# Questions to Put to a Nanobody on an Aminopeptidase Domain

The target is the peptidase M1 leukotriene A4 hydrolase/aminopeptidase C-terminal domain-containing protein from Euteleostomi.

Target sequence: MQNYVTFHGCGKIVPDQLVLLLDLLLEEKTFCAKTLQCLKKTYTLQEQDAEVRHRWCELVIKHKYTPSYKDVETFLLQDQAMGVYLYGELMVNEDARQQELAHRCFAAVRDQMDVSCVKVVGEMLF

Starting nanobody, the binder, numbered sequentially along the chain shown: QVKLQESGGGLVQPGESLTLSCAVSVRRSIIYRMGWYRQAPGKQREMVASISFKGNTEYLDSVKGRFTVSRDNTKNTVKLQMNSLKPEDTAIYYCNAGLVRRPSLDDYWGQGTQVTVSS

Backbone model:
Amino acid sequence: MQNYVTFHGCGKIVPDQLVLLLDLLLEEKTFCAKTLQCLKKTYTLQEQDAEVRHRWCELVIKHKYTPSYKDVETFLLQDQAMGVYLYGELMVNEDARQQELAHRCFAAVRDQMDVSCVKVVGEMLF
Amino acid sequence: QVKLQESGGGLVQPGESLTLSCAVSVRRSIIYRMGWYRQAPGKQREMVASISFKGNTEYLDSVKGRFTVSRDNTKNTVKLQMNSLKPEDTAIYYCNAGLVRRPSLDDYWGQGTQVTVSS
């Protein structure tokens, strides 16, 4: 599993390649916490552009990787437009911690969101 | 690929009941709202019942108390229990699902199932 993220004989990974890598990893049913930790450290995922950070958030949510729930919170507070696609992911796991995170973030940013997005997120949360 | 499959339509007499069911085949998408619409000949399609992810429902006034919508989020199915059917309920009934899938929010529709209430 860690071998997916190790580059051999090539230069630095570019953002589009990182997006493709994360999309492939999102198809995996399970990841251990050590692999997710290594992935975050190797690519400094929390500091990448929004397309990369969104996919990192999807991995964090899918695998219930609690050490990086702050990355999900930060994303939802900073990028309301792309954050719309994370609220459902937070609710579908039926995990009290993820649901609390979704409710807290939505309450904080709903006044800054597009009206149609507020409606969609509201129907997933309430 | 998103696929909606309705079932349960048919011909009934006034006062009888029918249950419509719709299964939604989708991967890596959240269905934030599911529902039923109907269209009678010469009329515009109208919302009959809808249900949010959390189970909040909305009904057309003329069916309140007679129709009940429900959903199963693990199976991605929506059902419409139609009691005390009247001839004016005759229509093609369509399943509708609202999806959240990056980068869009899209609605999908079934093929429709005929409900006919004889007079």

Every structure and every effect on binding described here is computed, a plausible guess from a prediction model rather than a laboratory measurement.

## 1. Phe53→Tyr with Asn56→Arg

Should Phe53→Tyr plus Asn56→Arg, both in the binder's second CDR loop, be considered a predicted gain-of-binding variant? Yes, it is predicted to gain binding, and it becomes the working design. Phe53 packs against the target's Val92 and Met124. Tyr53 keeps that packing and adds a backbone-to-backbone hydrogen bond with Glu123. At position 56, the side chain hydrogen-bonds to the backbone of the target's Phe126 both before and after. Arginine also brings a positive charge near an acidic residue, Glu123, which may help, though the two substitutions are not separated.

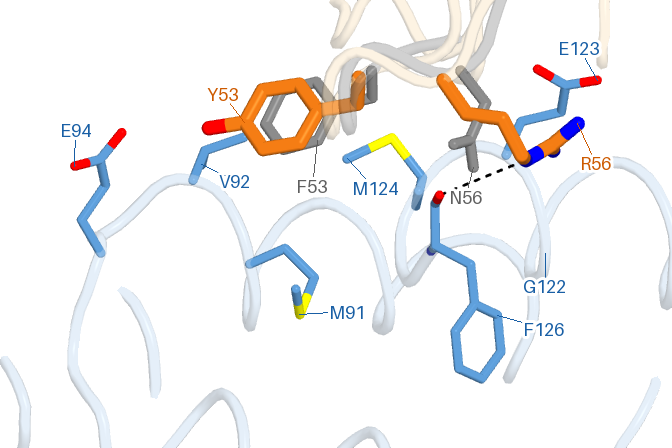
Phe53→Tyr and Asn56→Arg, with the old side chains in gray, the new ones in orange and target residues including Val92, Glu123, Met124 and Phe126 in blue. Only one of the repeated predictions is pictured each time, with dashes for its possible hydrogen bonds; the text goes by what most predictions agree on, which may be fewer bonds.

## 2. Tyr53→Glu with Ser104→Met

Good or bad for predicted binding: Tyr53→Glu in the second CDR loop, together with Ser104→Met in the third? Bad, and by a large margin; the working design stays as it was. Before the change, Tyr53 packs on the target's Val92 and Met124, while the backbone of Ser104 hydrogen-bonds to Tyr85. Afterward, the model cannot place the binder with confidence, so there are no new contacts to read. A likely reason is that a negatively charged glutamate suits the greasy Val92 and Met124 poorly, but Ser104→Met may share the blame.

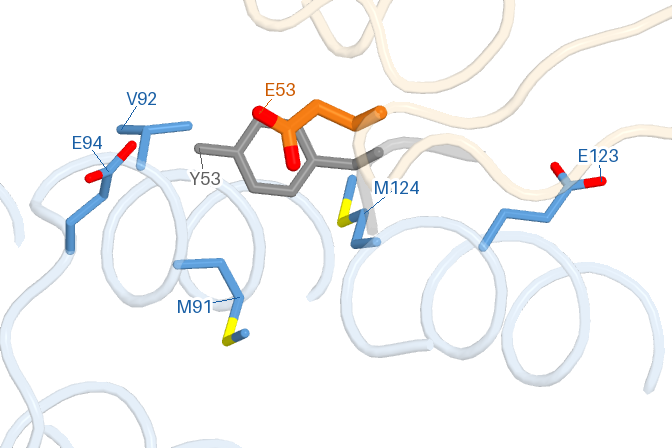
Tyr53→Glu, shown with target residues including Val92, Glu123 and Met124.

## 3. Ser52→Trp with Val100→Leu

What do Ser52→Trp, in the second CDR loop, and Val100→Leu, in the third, do to the binder's predicted affinity for the target? Affinity is predicted to increase, and this variant becomes the working design. Ser52 packs on the target's Glu123; Trp52 reaches Lys119 as well. Val100 packs on Tyr85 alone, whereas Leu100 packs on Val84, Tyr85, Val120 and Met124. The larger side chains probably cover more of the target, and that seems to outweigh some losses, among them the backbone hydrogen bond between Tyr53 and Glu123. Which substitution matters more is left open.

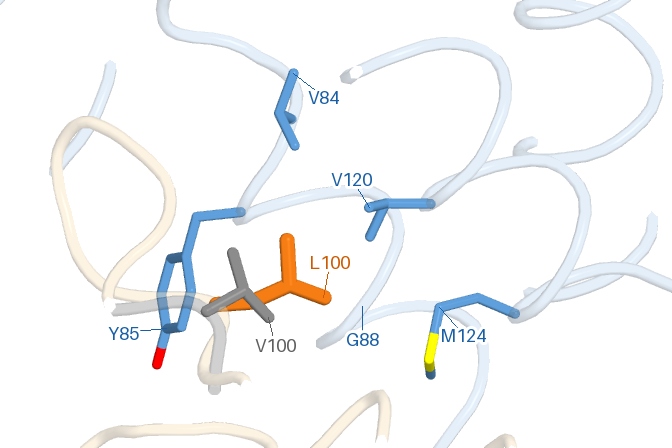
Val100→Leu, shown with the target's Val84, Tyr85, Gly88, Val120 and Met124.

## 4. Arg27→Ser with Pro103→Leu

True or false: with Arg27→Ser in the first CDR loop and Pro103→Leu in the third, the binder is no longer predicted to bind the target as well as the working design does? False; it is predicted to bind about equally well, and the working design is kept. Arg27 forms a salt bridge with the target's Glu27, and Ser27 finds no lasting partner. Pro103 merely grazes Ala81 and Met82, while Leu103 packs properly on Met82. Binder Leu100, meanwhile, lets go of Val120 and Met124. The new greasy contact may offset what is lost.

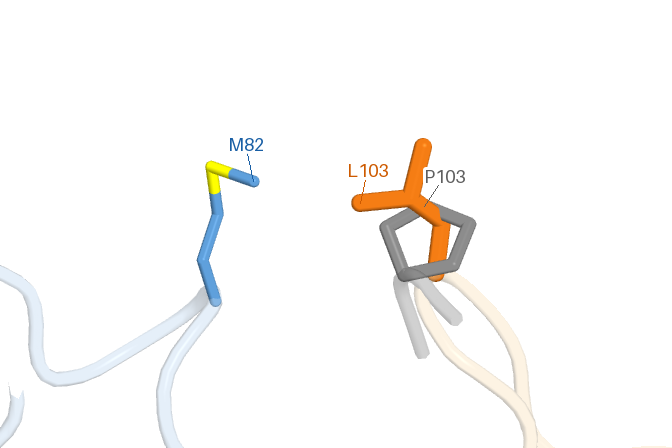
Pro103→Leu, shown with the target's Met82.

## 5. Arg101→Lys with Leu105→Trp

Is the variant with Arg101→Lys and Leu105→Trp, both in the third CDR loop, predicted to bind the target less well than the working design? No, about as well, so the working design does not change. Position 101 makes only slight contact with the target's Tyr85, whether arginine or lysine sits there. Leu105 packs on Val120; the bulkier Trp105 spreads over Val84, Ser116, Cys117 and Val120. Yet Leu100 gives up its own packing on Val84 and Val120, so the tryptophan may largely be replacing contacts that already existed.

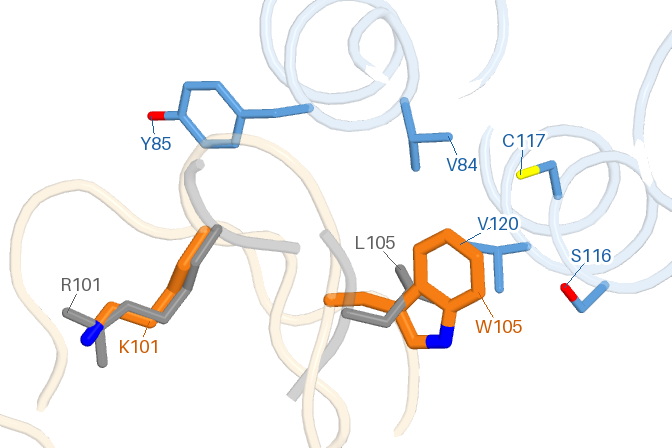
Leu105→Trp and Arg101→Lys, shown with the target's Val84, Tyr85, Ser116, Cys117 and Val120.

## 6. Ser29→Ile with Tyr53→Ala

Imagine a binder that differs from the working design only by Ser29→Ile, in the first CDR loop, and Tyr53→Ala, in the second. How would its predicted affinity for the target compare? Much lower, and the working design stands. Ser29 has only a glancing contact with the target's Tyr85, and Ile29 has no steady one. Tyr53 packs on Val92 and Met124; Ala53 just brushes Val120 and Met124, and the whole binder settles in a different pose. Alanine is probably too small to fill tyrosine's place, although the pair was changed together.

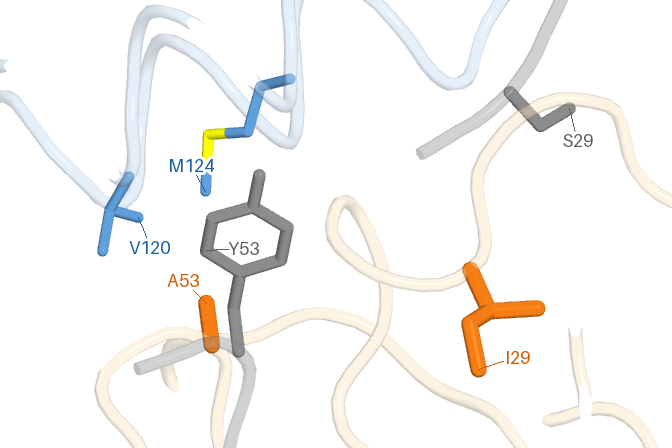
Tyr53→Ala and Ser29→Ile, with the old binder laid onto the new pose and the target's Val120 and Met124 drawn.

## 7. Gly98→Gln with Pro103→Gly

Should Gly98→Gln plus Pro103→Gly, both in the third CDR loop, be considered a predicted gain-of-binding variant? Yes, a gain is predicted, and this becomes the working design. The contacts do not really say why. Neither Gly98 nor Gln98 holds on to the target, and Pro103's faint touch on Ala81 and Met82 disappears with Gly103. Elsewhere, binder Tyr32 now packs on Glu123, and Arg56 no longer sits close to the like-charged Lys119. Against that, Trp52 loses Lys119 and Leu100 loses Met124.

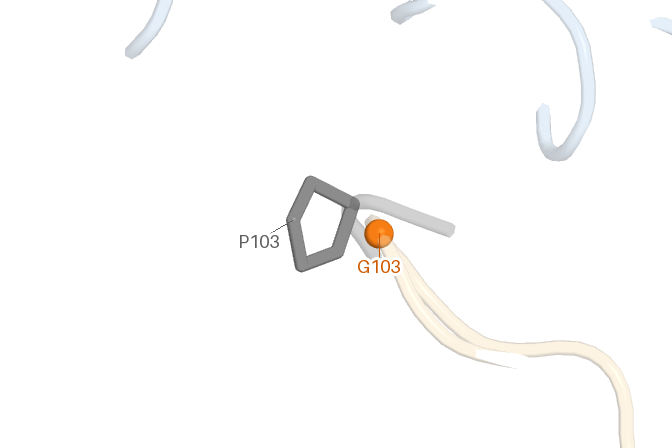
Pro103→Gly, with no target residue close enough to be drawn.

## 8. Tyr32→Thr with Leu100→Asn

Good or bad for predicted binding: Tyr32→Thr in the first CDR loop, with Leu100→Asn in the third? Bad; the working design remains in place. Tyr32 packs on the target's Val120, Glu123 and Met124, and Thr32 keeps only Val120 and Met124. Leu100 packs on Val84, Tyr85 and Val120. Asn100 loses Val120, though its side chain gains a hydrogen bond to the backbone of Val84. A new salt bridge between binder Arg28 and Glu58 does not rescue the variant. Smaller or more polar side chains probably suit this greasy patch less well.

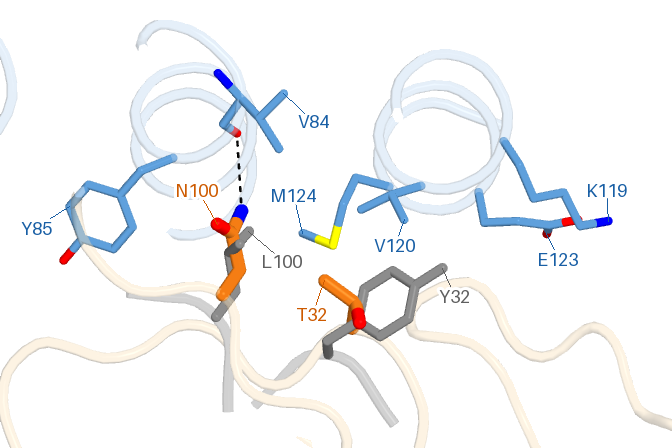
Leu100→Asn and Tyr32→Thr, shown with target residues including Val84, Tyr85, Val120, Glu123 and Met124.

## 9. Ile30→Ser with Arg56→Lys

How do Ile30→Ser, in the first CDR loop, and Arg56→Lys, in the second, affect the binder's predicted affinity for the target? Affinity is predicted to fall sharply, and the working design is retained. Ile30 packs on the target's Tyr85, Gly88, Glu89, Val92 and Met124, while Arg56 forms a salt bridge with Glu123. With both replaced, no trustworthy pose emerges. Lysine keeps the positive charge, so the swap of greasy isoleucine for small, polar serine is the likelier culprit, but this variant alone cannot prove it.

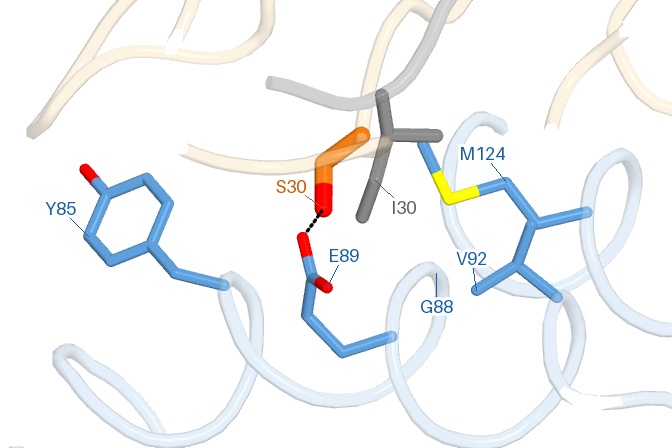
Ile30→Ser, shown with the target's Tyr85, Gly88, Glu89, Val92 and Met124.

## 10. Arg27→Pro with Ser29→Ile

True or false: with Arg27→Pro and Ser29→Ile, both in the first CDR loop, the binder is no longer predicted to bind the target as well as the working design does? False; the prediction is roughly level, and the working design carries on. Arg27's salt bridge with the target's Glu27 vanishes, and neither Pro27 nor Ile29 makes a steady contact. Neighboring Arg28 also loses its salt bridge with Glu27 and its backbone hydrogen bond to Tyr85. The model evidently tolerates these losses, perhaps because the greasy core of the interface matters more.

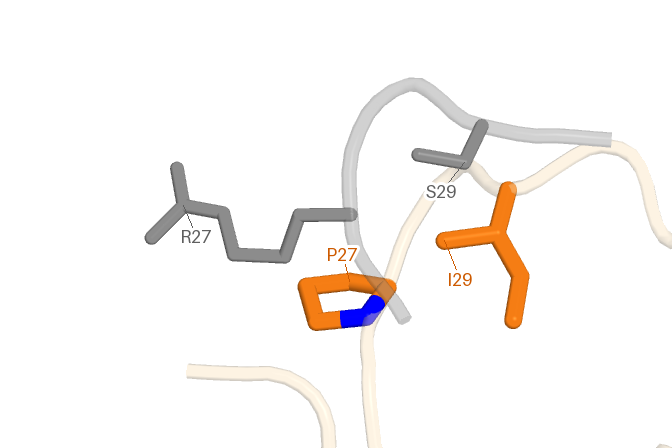
Arg27→Pro and Ser29→Ile, with the old binder laid onto the new pose and no target residue close enough to be drawn.

## 11. Ser29→Arg with Trp52→Tyr

Is the variant with Ser29→Arg, in the first CDR loop, and Trp52→Tyr, in the second, predicted to bind the target less well than the working design? No, just about as well, so the working design is unchanged. Arg29 finds no steady partner. Trp52 packs on the target's Glu123; Tyr52 does too, and adds a hydrogen bond to Lys119. On the other side of the ledger, binder Arg27 and Arg28 both lose their salt bridges with Glu27. One aromatic residue probably stands in adequately for another at position 52.

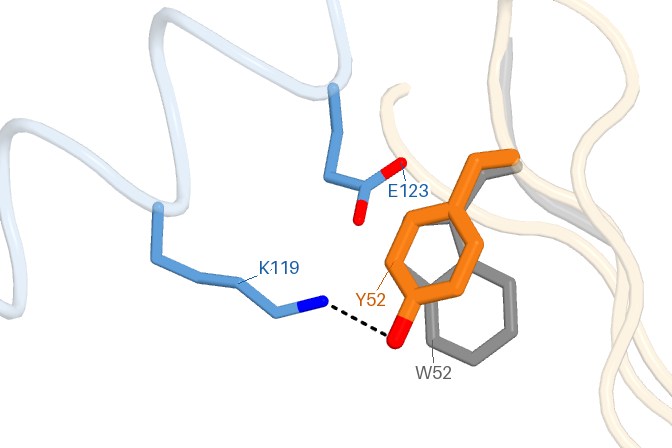
Trp52→Tyr, shown with the target's Lys119 and Glu123.

## 12. Tyr53→Leu with Arg101→His

Imagine a binder that differs from the working design only by Tyr53→Leu, in the second CDR loop, and Arg101→His, in the third. How would its predicted affinity for the target compare? Lower, and the working design holds. Leu53 still packs on the target's Val92 and Met124, just as Tyr53 does, and position 101 still only skims Tyr85. Binder Ile30 loses Met124, and Arg28 trades its salt bridge with Glu27 for one with Glu89. Leucine lacks tyrosine's aromatic ring and hydroxyl, which may matter, but the contacts explain the drop only in part.

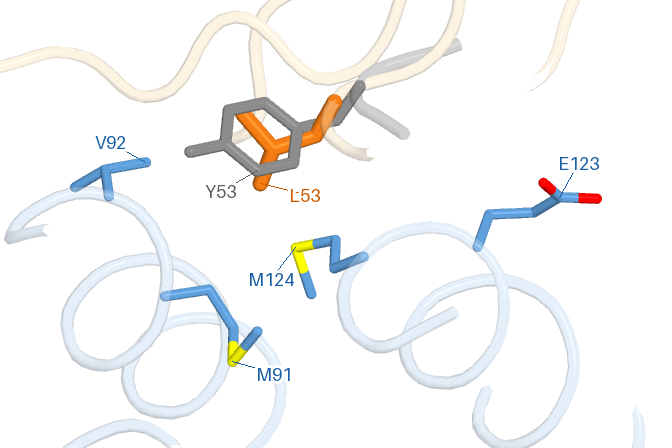
Tyr53→Leu, shown with the target's Met91, Val92, Glu123 and Met124.

## 13. Tyr53→Trp with Arg102→Pro

Should Tyr53→Trp, in the second CDR loop, plus Arg102→Pro, in the third, be considered a predicted gain-of-binding variant? No, it is predicted to lose binding, and the working design is not replaced. Trp53 keeps the packing on the target's Val92 and Met124. Arg102 forms salt bridges with Asp23 and Glu58 and packs on His54 and Arg55; Pro102 packs only on His54 and Tyr85. Uncharged proline cannot pair with those acids, a probable reason for the loss, though tryptophan's part in it is unresolved.

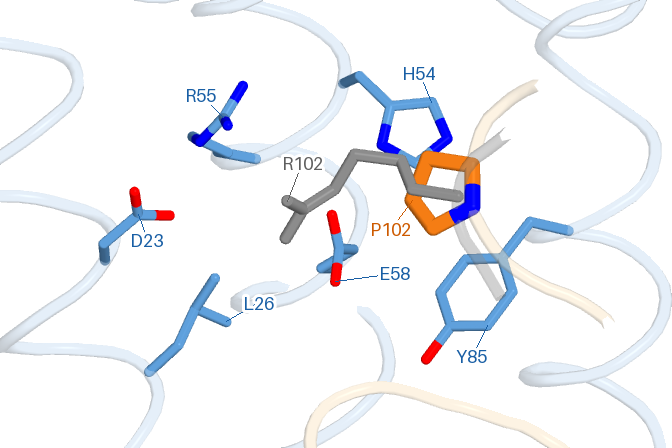
Arg102→Pro, shown with target residues including Asp23, His54, Arg55, Glu58 and Tyr85.

## 14. Arg27→Tyr with Arg28→Tyr

Good or bad for predicted binding: Arg27→Tyr and Arg28→Tyr, side by side in the first CDR loop? Neither; the forecast is about even, and the working design stays. Arg27 forms a salt bridge with the target's Glu27, while Tyr27 only skirts Lys29. Arg28 has salt bridges with Asp23 and Glu27, packing on Leu26 and a backbone hydrogen bond to Tyr85. Tyr28 replaces all this with a hydrogen bond to Glu89, which may make up for part of the loss.

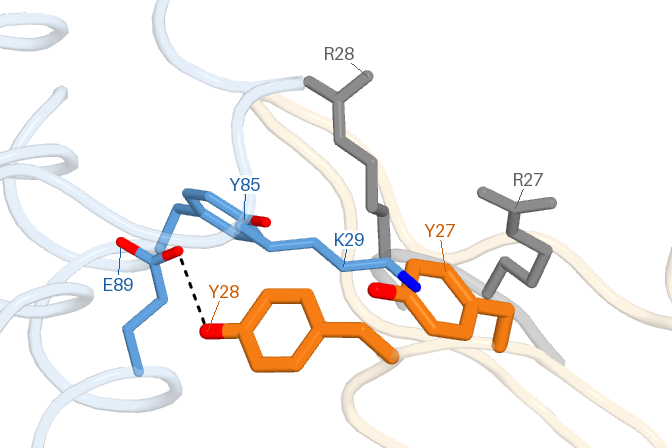
Arg28→Tyr and Arg27→Tyr, with the old binder laid onto the new pose and the target's Lys29, Tyr85 and Glu89 drawn.

## 15. Tyr53→Glu with Arg56→Met

What happens to the binder's predicted affinity for the target with Tyr53→Glu and Arg56→Met, both in the second CDR loop? It drops steeply, and the working design is kept. Tyr53 packs on the target's Val92 and Met124, and Arg56 forms a salt bridge with Glu123. The variant yields no pose the model trusts. Glutamate puts a charge where the target is greasy, and methionine cannot pair with Glu123; either or both could be responsible.

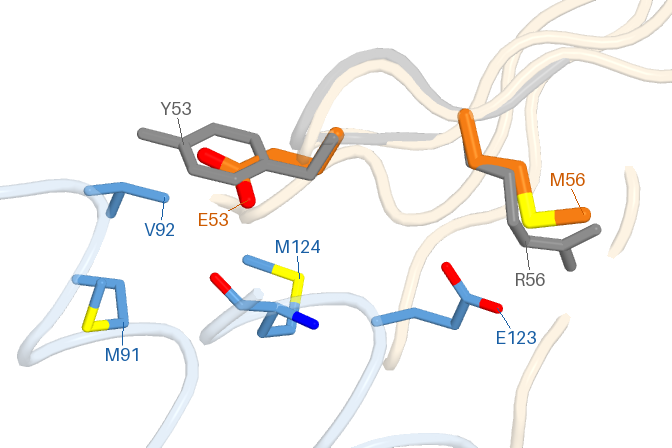
Tyr53→Glu and Arg56→Met, with the variant laid onto the earlier design's pose and the target's Met91, Val92, Glu123 and Met124 drawn.

## 16. Arg28→Gly with Ile30→Ser

True or false: with Arg28→Gly and Ile30→Ser, both in the first CDR loop, the binder is no longer predicted to bind the target as well as the working design does? True; it is predicted to bind far less well, and the working design stays. Gly28 has none of Arg28's contacts with the target's Asp23, Leu26, Glu27 and Tyr85. Ser30 barely meets Val92, where Ile30 packs on five target residues. Since Arg28 could become tyrosine at little predicted cost, losing the greasy Ile30 looks like the heavier blow, though glycine is a more drastic change than tyrosine.

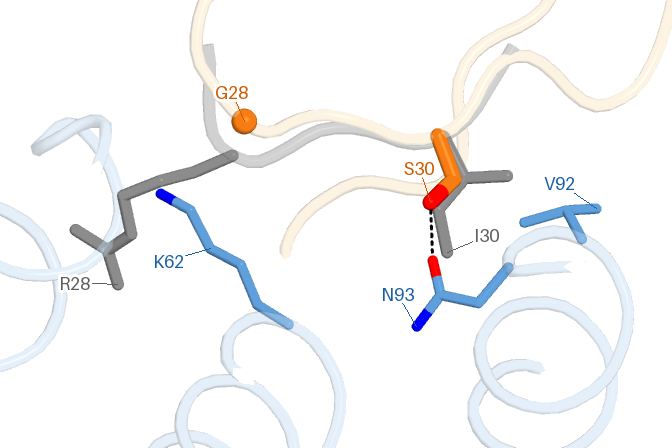
Ile30→Ser and Arg28→Gly, with the old binder laid onto the new pose and the target's Lys62, Val92 and Asn93 drawn.

## What does this target want from a binder?

The best design overall is the one carrying Phe53→Tyr, Asn56→Arg, Ser52→Trp, Val100→Leu, Gly98→Gln and Pro103→Gly, and it is predicted to bind far better than the starting nanobody.

Final binder sequence: QVKLQESGGGLVQPGESLTLSCAVSVRRSIIYRMGWYRQAPGKQREMVASIWYKGRTEYLDSVKGRFTVSRDNTKNTVKLQMNSLKPEDTAIYYCNAQLLRRGSLDDYWGQGTQVTVSS

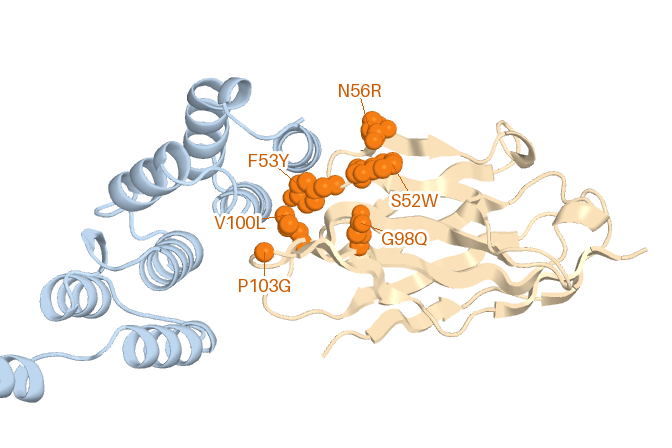
The whole final complex, with the target in pale blue, the binder in pale orange and the side chains that differ from the start as orange spheres.

The predictions favor a greasy center with charged partners around it. At binder position 30, keep isoleucine against the target's Tyr85, Val92 and Met124; both variants with serine there fare far worse. At position 53, tyrosine is the safest choice: glutamate and alanine come with large predicted losses, leucine and tryptophan with plain ones, always alongside a second change. At position 100, leucine looks better than valine or asparagine, and Tyr32 seems worth keeping beside it, with the same caveat. An aromatic residue serves at position 52, either tryptophan or tyrosine.

For charge, arginine at 102 faces the target's Asp23 and Glu58, and arginine at 56 faces Glu123. Both are sensible to keep, though neither was tested alone. Positions 27 and 28 are more forgiving: their salt bridges can go at little predicted cost, but glycine at 28 is a risk. Position 103 accepts leucine and perhaps prefers glycine, for reasons the contacts do not show.

Above all, avoid putting an acid at 53 or a small polar residue at 30, and do not assume that more contacts mean tighter predicted binding: tryptophan at 105 adds several, with no predicted gain.